Designing a minibinder for an alphaproteobacterial group 1 truncated hemoglobin

Target sequence: MVEKCLYACLGGSEAIQTVVVMLYDKILSDKKLKPFFSTVDLMRLKRSQVAFLSMAFGGPHHYTGEDLRKVHMRFVKSGMLKDEHFDAVANHLLTSLHELKIDQPLIDQVMDIVESTRNDVLCKDIG

Starting binder sequence: SEERLMRVMDEILANWPLGPLILLLITILLKVFAPPGDSPNARRIRRLIREFPRATVEYFTADEPDPETAEEIKRLFREILRAMEESR

In silico complex, binder last:
């Protein structure tokens, strides 16, 4: 009754805006994620060029596993992005959704999708 | 507020190590919270949501931060949110 999903109570747009702000504030306060706020690594961005051209000719699509690997690859290869960082960011999202009293089945749906991206974000070989 | 949200988006786009992961999570939220059904507005929202990942990949795989692509990402996000408000 009072637990109507954020979609019904706050409107989908306002809910998303609030979650984004909350999530980012939690990430900024997390000691595990602190090394990512260094401004020193801009020069290492050049190595990811090849992936973009192949996607531009592939047509419209959502994030694919290949897209997720391409955008995260240099940070995984350098050892910057690991399971602990994925866990931290995912948990901050989960906590933000709980604090806004989002309906649990909807939270479960979001977090299931998030978890399904782990292997591609971290560039893991699953088979 | 929209002004604070756009400032947060600027900060996410400036954080190249975590920006892609944060925008992935935003994309998942947009997809889960998109209005159901087949109204013209619902279809428009889904089209805009499909473009969001493409712009994000273009931005984070470029040689250097491209301000025009950053503005495109923010514009898409703003348009999606405004369209969701219209579907109430």
């Amino acid at each position: 009754m009072v637990e109507k999903c954020l979609y019904a109570c706050l409107g989908g747009s306002e809910a998303i805006q609030t979650v984004v702000v909350m999530l980012y504030d939690k990430i900024l306060s997390d000691k595990k994620l602190k090394p990512f706020f260094s401004t020193v690594d801009l020069m290492r961005l050049k190595r990811s060029q090849v992936a973009f051209l192949s996607m531009a000719f592939g047509g419209p699509h959502h994030y694919t596993g290949e897209d997720l690997r391409k955008v995260h690859m240099r940070f995984v290869k350098s050892g910057m992005l690991k399971d602990e960082h994925f866990d931290a960011v995912a948990n901050h999202l989960l906590t933000s959704l709980h604090e806004l009293k989002i309906d649990q089945p909807l939270i479960d749906q979001v977090m299931d999708i998030v978890e399904s991206t782990r292997n591609d974000v971290l560039c893991k070989d699953i088979g | 507020s929209e002004e604070r949200l756009m400032r947060v988006m600027d900060e996410i786009l400036a954080n190249w190590p975590l920006g892609p992961l944060i925008l992935l999570l935003i994309t998942i939220l947009l997809k889960v919270f998109a209005p159901p059904g087949d109204s013209p507005n619902a279809r428009r929202i889904r089209r805009l949501i499909r473009e969001f990942p493409r712009a994000t990949v273009e931005y984070f795989t470029a040689d250097e931060p491209d301000p025009e692509t950053a503005e495109e990402i923010k514009r898409l996000f703003r348009e999606i949110l405004r369209a969701m408000e219209e579907s109430r």

All structures and changes in binding described here are computed predictions, not measurements.

1. The binder's E11, in helix 1, touches target Y24, and its P53, in helix 3, rests against target Y63. Does E11W+P53E improve binding? Prediction: yes, and this variant becomes the running best. W11 spreads across target Y24, L28 and F37, while E53 keeps the Y63 contact and adds a hydrogen bond to that residue's backbone. Binder I12 and I22 lose touch with Y24. Either the broader nonpolar surface or the new bond could explain the gain.

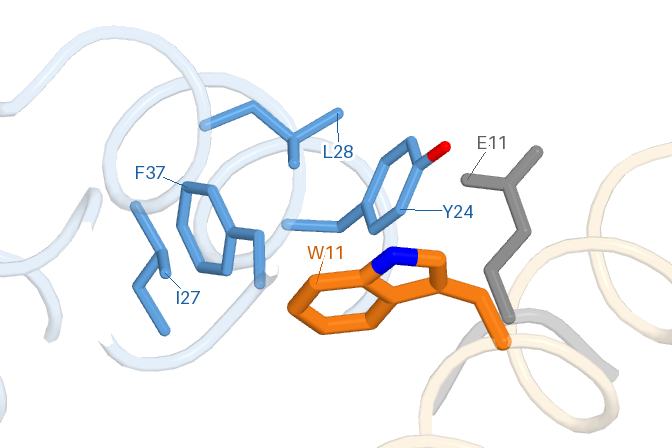
E11W near target Y24, L28 and F37, with the old side chain gray, the new one orange and target residues blue. The close-ups each come from a single predicted structure, whose polar contacts are dashed; the text follows the consensus of the predictions, so the two can differ.

2. In binder helix 1, L5 lies against target Q17 and V20, while A14 has no lasting target contact. Would L5K+A14L leave binding unaffected? Prediction: no, binding would drop. K5 hydrogen-bonds to Q17 but leaves V20, and L14 only grazes target L42. An exposed hydrogen bond may be a poor trade for nonpolar contact, though the substitutions are not tested separately.

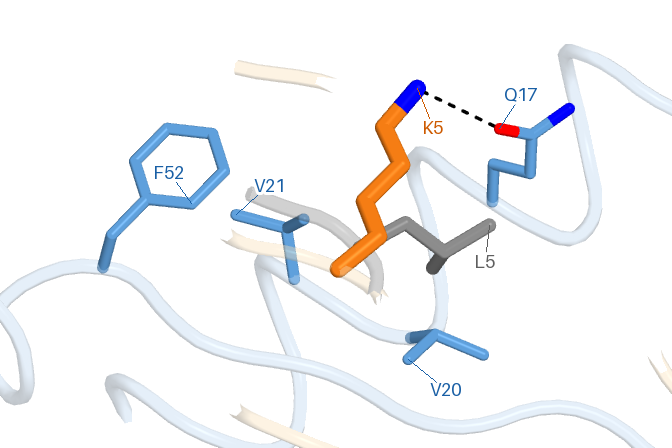
L5K with target Q17, V20 and V21.

3. Binder E85, in helix 4, touches and hydrogen-bonds to target S13. Does the E85R variant bind better or worse than the running best? Prediction: neither, it is about the same, so E85 stays. Arginine merely brushes target S13 and Q17, which suggests that the lost hydrogen bond contributes little.

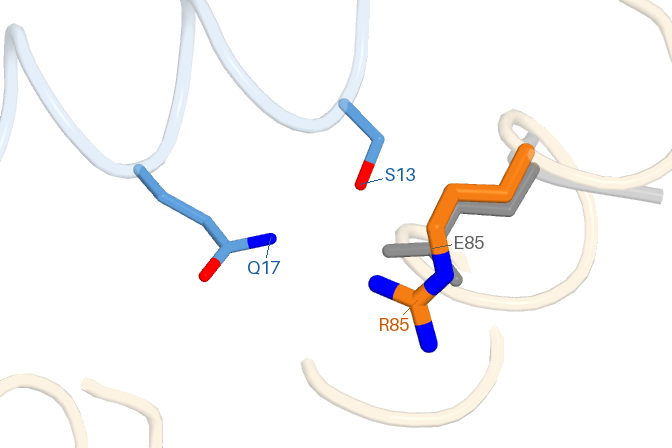
E85R with target S13 and Q17.

4. Binder W11 covers target Y24, L28 and F37. Does the reversal W11E strengthen the binder's hold? Prediction: no, binding stays roughly where it was, and W11 is kept. Glutamate touches and hydrogen-bonds to Y24, and binder I12 regains its contact there. Since this variant differs from the start only by P53E, that substitution probably supplies the first variant's gain.

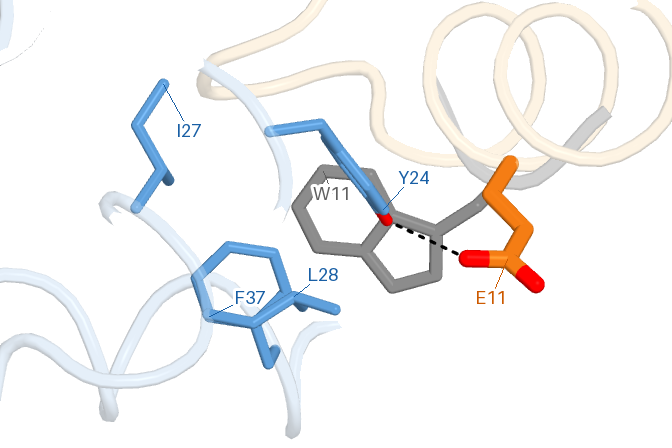
W11E with target Y24, L28 and F37.

5. Binder P20, at the start of helix 2, sits against target V71 and H72. Does P20I weaken binding? Prediction: yes, by a large margin. Isoleucine touches the same residues, and binder I28 loses target V110, which hardly explains so large a drop. Proline's ring restricts the backbone and suits a helix's first turn, so it may help position the whole helix.

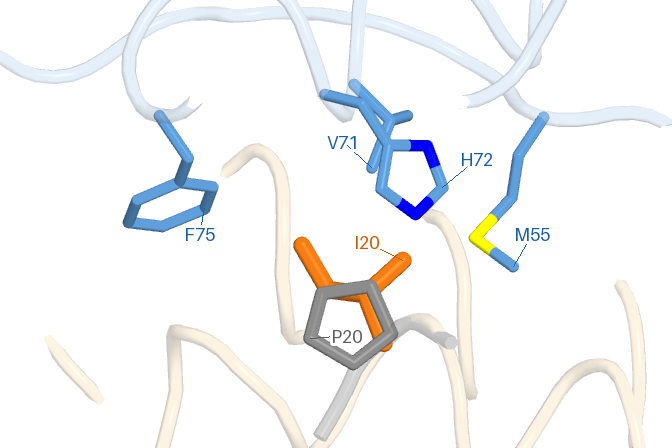
P20I with target V71, H72 and F75.

6. Binder L5 touches target Q17 and V20, and I22, in helix 2, meets target I27. Does L5E+I22L improve binding? Prediction: no, it makes binding far worse. E5 retains only Q17, while L22 still meets I27. Elsewhere, binder V8 gains target V20 and binder W16 gains target F75, but helix 4 loses its F77 and E85 contacts with target I16 and S13. A charge at position 5 may again be unwelcome, or leucine's different branching may shift the fit.

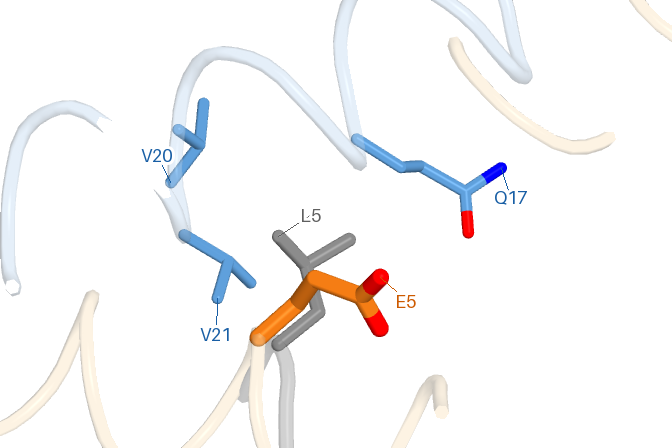
L5E with target Q17, V20 and V21.

7. Binder I28, in helix 2, nestles among target V110, I113 and V114. Would I28Y leave binding unaffected? Prediction: no, binding would drop sharply. The variant cannot be placed reliably on the target, so its contacts are unknown. A bulky ring with a hydroxyl probably does not fit this aliphatic patch.

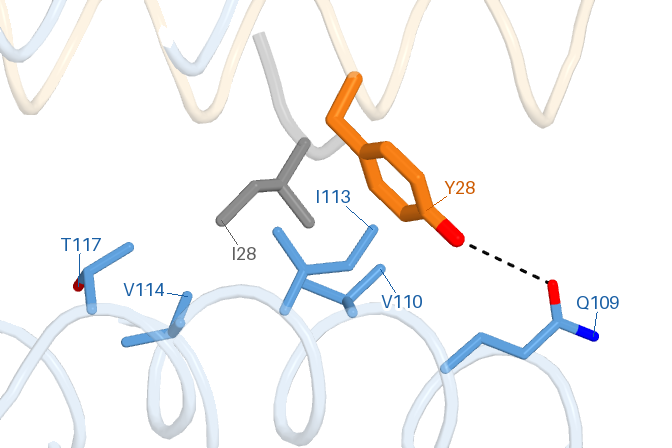
I28Y with target V110, I113 and V114.

8. Binder F60, in helix 3, leans on target V71. Does F60S bind better or worse than the running best? Prediction: worse. Serine still reaches V71, but its small polar side chain likely buries much less nonpolar surface and may support the binder's own fold less well.

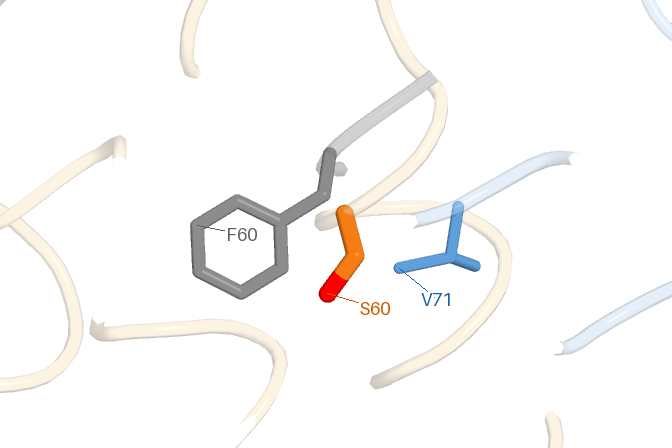
F60S with target V71.

9. Binder W11 still spans target Y24, L28 and F37. Does W11A strengthen the binder's hold? Prediction: no, binding stays about level, and the running best is unchanged. Alanine touches only Y24. With both alanine and glutamate tolerated, tryptophan's extra contacts appear dispensable.

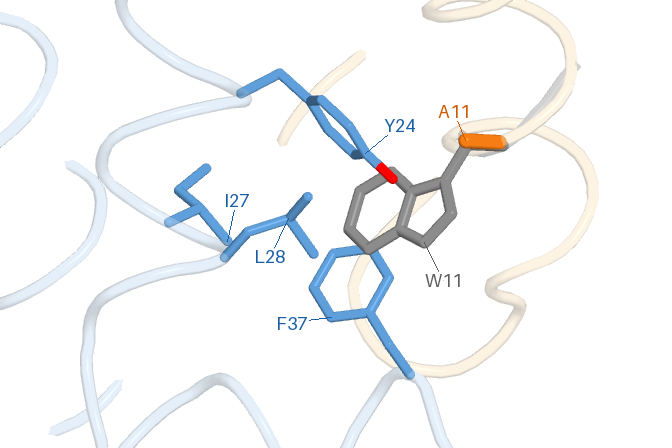
W11A with target Y24, L28 and F37.

10. Binder L29, in helix 2, fits among target V19, L93 and V110, and F77, in helix 4, touches target I16. Does L29I+F77L weaken binding? Prediction: yes, severely. No trustworthy bound arrangement emerges. Both positions remain hydrophobic, so shape may be the problem: isoleucine branches closer to the backbone than leucine, and leucine fills less space than phenylalanine. Either change could be responsible.

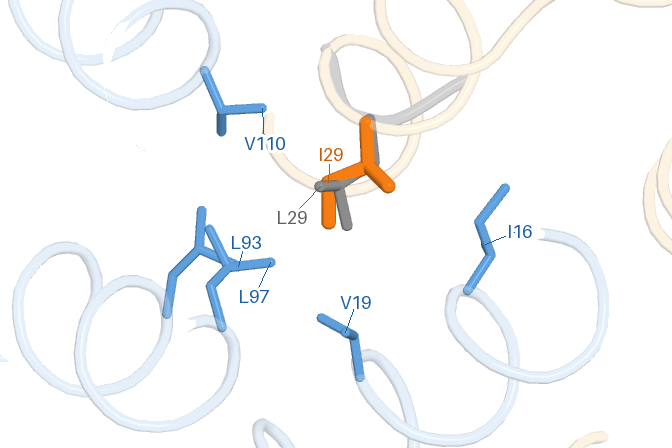
L29I with target V19, L93 and V110.

11. Binder W11 contacts target Y24, L28 and F37, and binder F77 contacts target I16. Does W11F+F77M improve binding? Prediction: no, it makes binding worse. F11 keeps the same partners, but M77 scarcely reaches I16, and a new contact between binder R88 and target G11 does not compensate. Given the tolerance at position 11, losing the ring at 77 is the likelier cause.

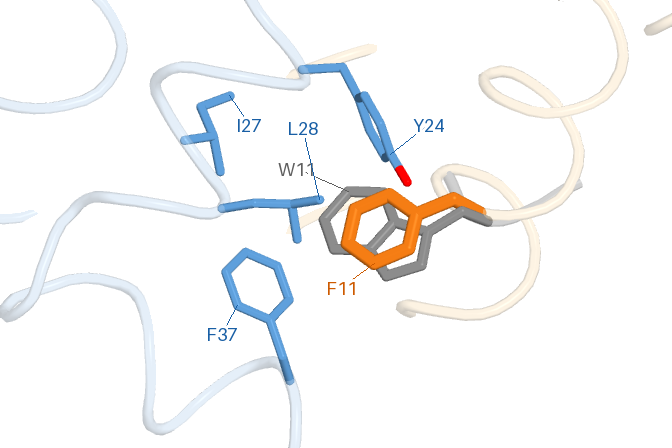
W11F with target Y24, L28 and F37.

12. Binder L18, in the loop before helix 2, touches target F36, and L30, within that helix, touches target I16. Would L18K+L30K leave binding unaffected? Prediction: no, binding would fall steeply. The model finds no dependable way to seat this variant. Burying a charge against nonpolar side chains is costly, which could apply at either position or both.

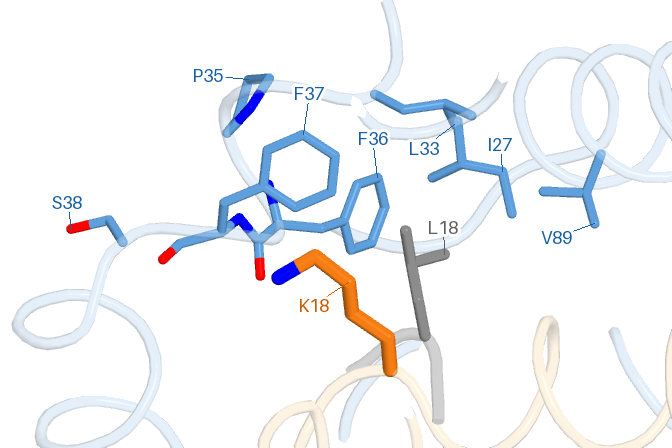
L18K, with the variant laid onto the earlier design's pose, near target L33, F36 and V89.

13. Binder E85 hydrogen-bonds to target S13. Does E85P bind better or worse than the running best? Prediction: worse. P85 touches target Y7 instead, and binder S87 meets target G11, while binder F77 and M84 both lose target I16. Arginine drops the same hydrogen bond harmlessly, so the likely problem is that proline distorts helix 4.

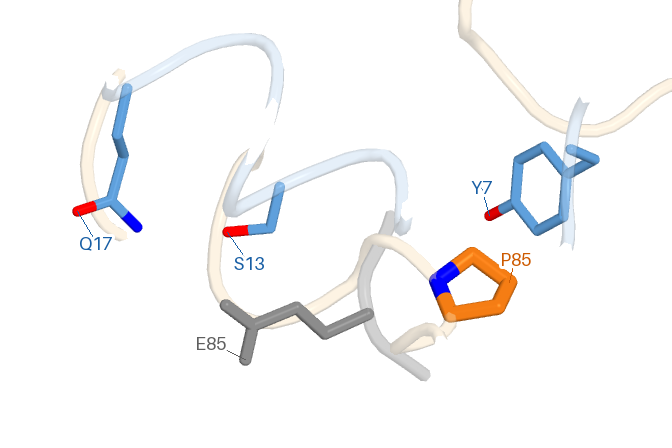
E85P with target Y7, S13 and Q17.

14. Binder L24, in helix 2, lies against target Y63, L68 and T117. Does L24N strengthen the binder's hold? Prediction: yes, and the variant becomes the running best. Asparagine gives up Y63, keeps L68 and forms a hydrogen bond to T117. Leucine cannot pair with a threonine hydroxyl, so supplying a polar partner plausibly outweighs the lost contact.

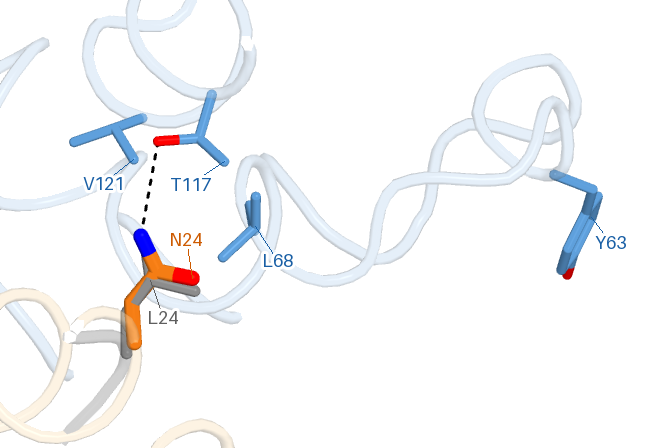
L24N with target Y63, L68 and T117.

15. Binder W11 lies across target Y24, L28 and F37, and M84, in helix 4, touches target I16. Does W11F+M84Y weaken binding? Prediction: yes, it does. F11 preserves its predecessor's contacts. Y84 reaches target G12, S13 and I16, while binder F33 loses G12. Tyrosine may crowd F33 aside, although its effect is not isolated here.

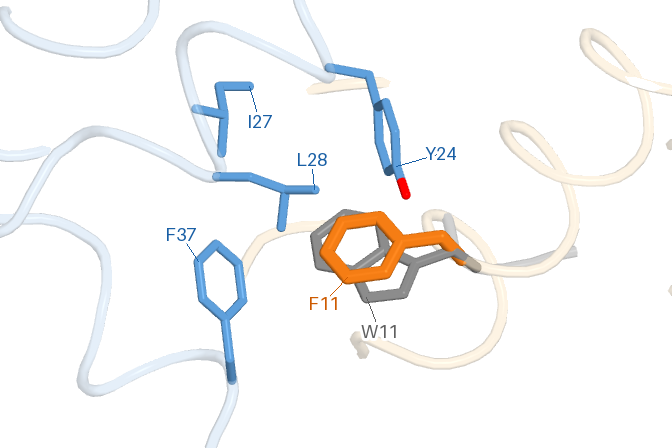
W11F with target Y24, L28 and F37.

16. Binder V8, in helix 1, touches target Y24, while binder N24 touches target L68 and hydrogen-bonds to T117. Does V8I+N24H improve binding? Prediction: yes, and both substitutions enter the running best. I8 adds target V21, which binder R4 loses. H24 keeps the L68 contact and the hydrogen bond, and also fits snugly against T117. Binder E64 gains a salt bridge with target K46, and binder R88 reaches target G11. Both larger side chains may fill space better, but the credit cannot be divided.

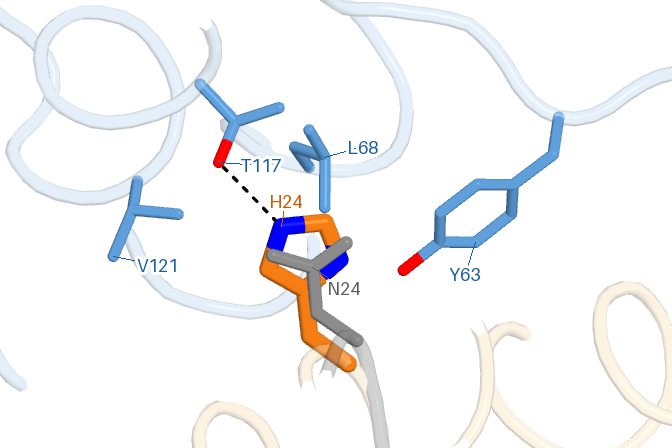
N24H with target Y63, L68 and T117.

17. Binder L29 sits among target V19, L93 and V110, and binder E53 touches target Y63. Would L29G+E53K leave binding unaffected? Prediction: no, binding would drop. G29 only skims target I16, K53 makes no persistent target contact, and binder M84 loses I16. Glycine probably leaves a cavity and loosens the helix, while the charge reversal may add to the loss.

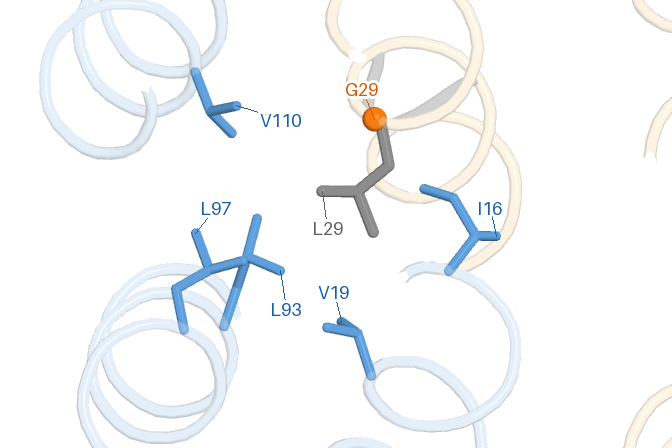
L29G with target V19, L93 and V110.

The overall best is variant 16, which differs from the start by V8I+E11W+L24H+P53E. It has a confidently modelled interface and is predicted to bind far better than the starting design.

Final binder sequence: SEERLMRIMDWILANWPLGPLILHLITILLKVFAPPGDSPNARRIRRLIREFERATVEYFTADEPDPETAEEIKRLFREILRAMEESR

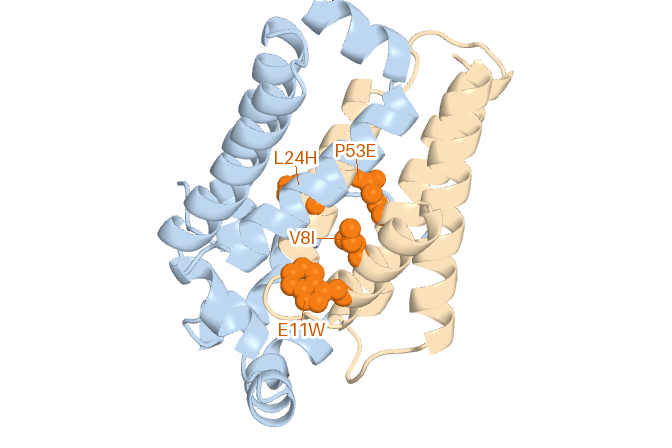
The final complex, with the target pale blue, the binder pale orange and side chains that differ from the start as orange spheres.

The predictions favor an interface carried by binder helix 2, with proline at its start and aliphatic side chains along its face. I28 suits target V110, I113 and V114, and L29 suits target V19, L93 and V110. Binder L21 and L25 also meet nonpolar target residues, but are never varied. Position 24 favors a polar partner for target T117, either asparagine or, as in the best design, histidine.

Around this helix, the predictions favor glutamate at binder position 53 beside target Y63 and phenylalanine at 60 against target V71. Paired substitutions give weaker support for keeping binder L5, L18, L30, F77 and M84, and for isoleucine at 8. Position 11 is permissive, and 85 accepts either charge. The predictions argue against a bulky ring at 28, proline in helix 4 and, more tentatively, glycine at 29 or charges facing the target's nonpolar surfaces.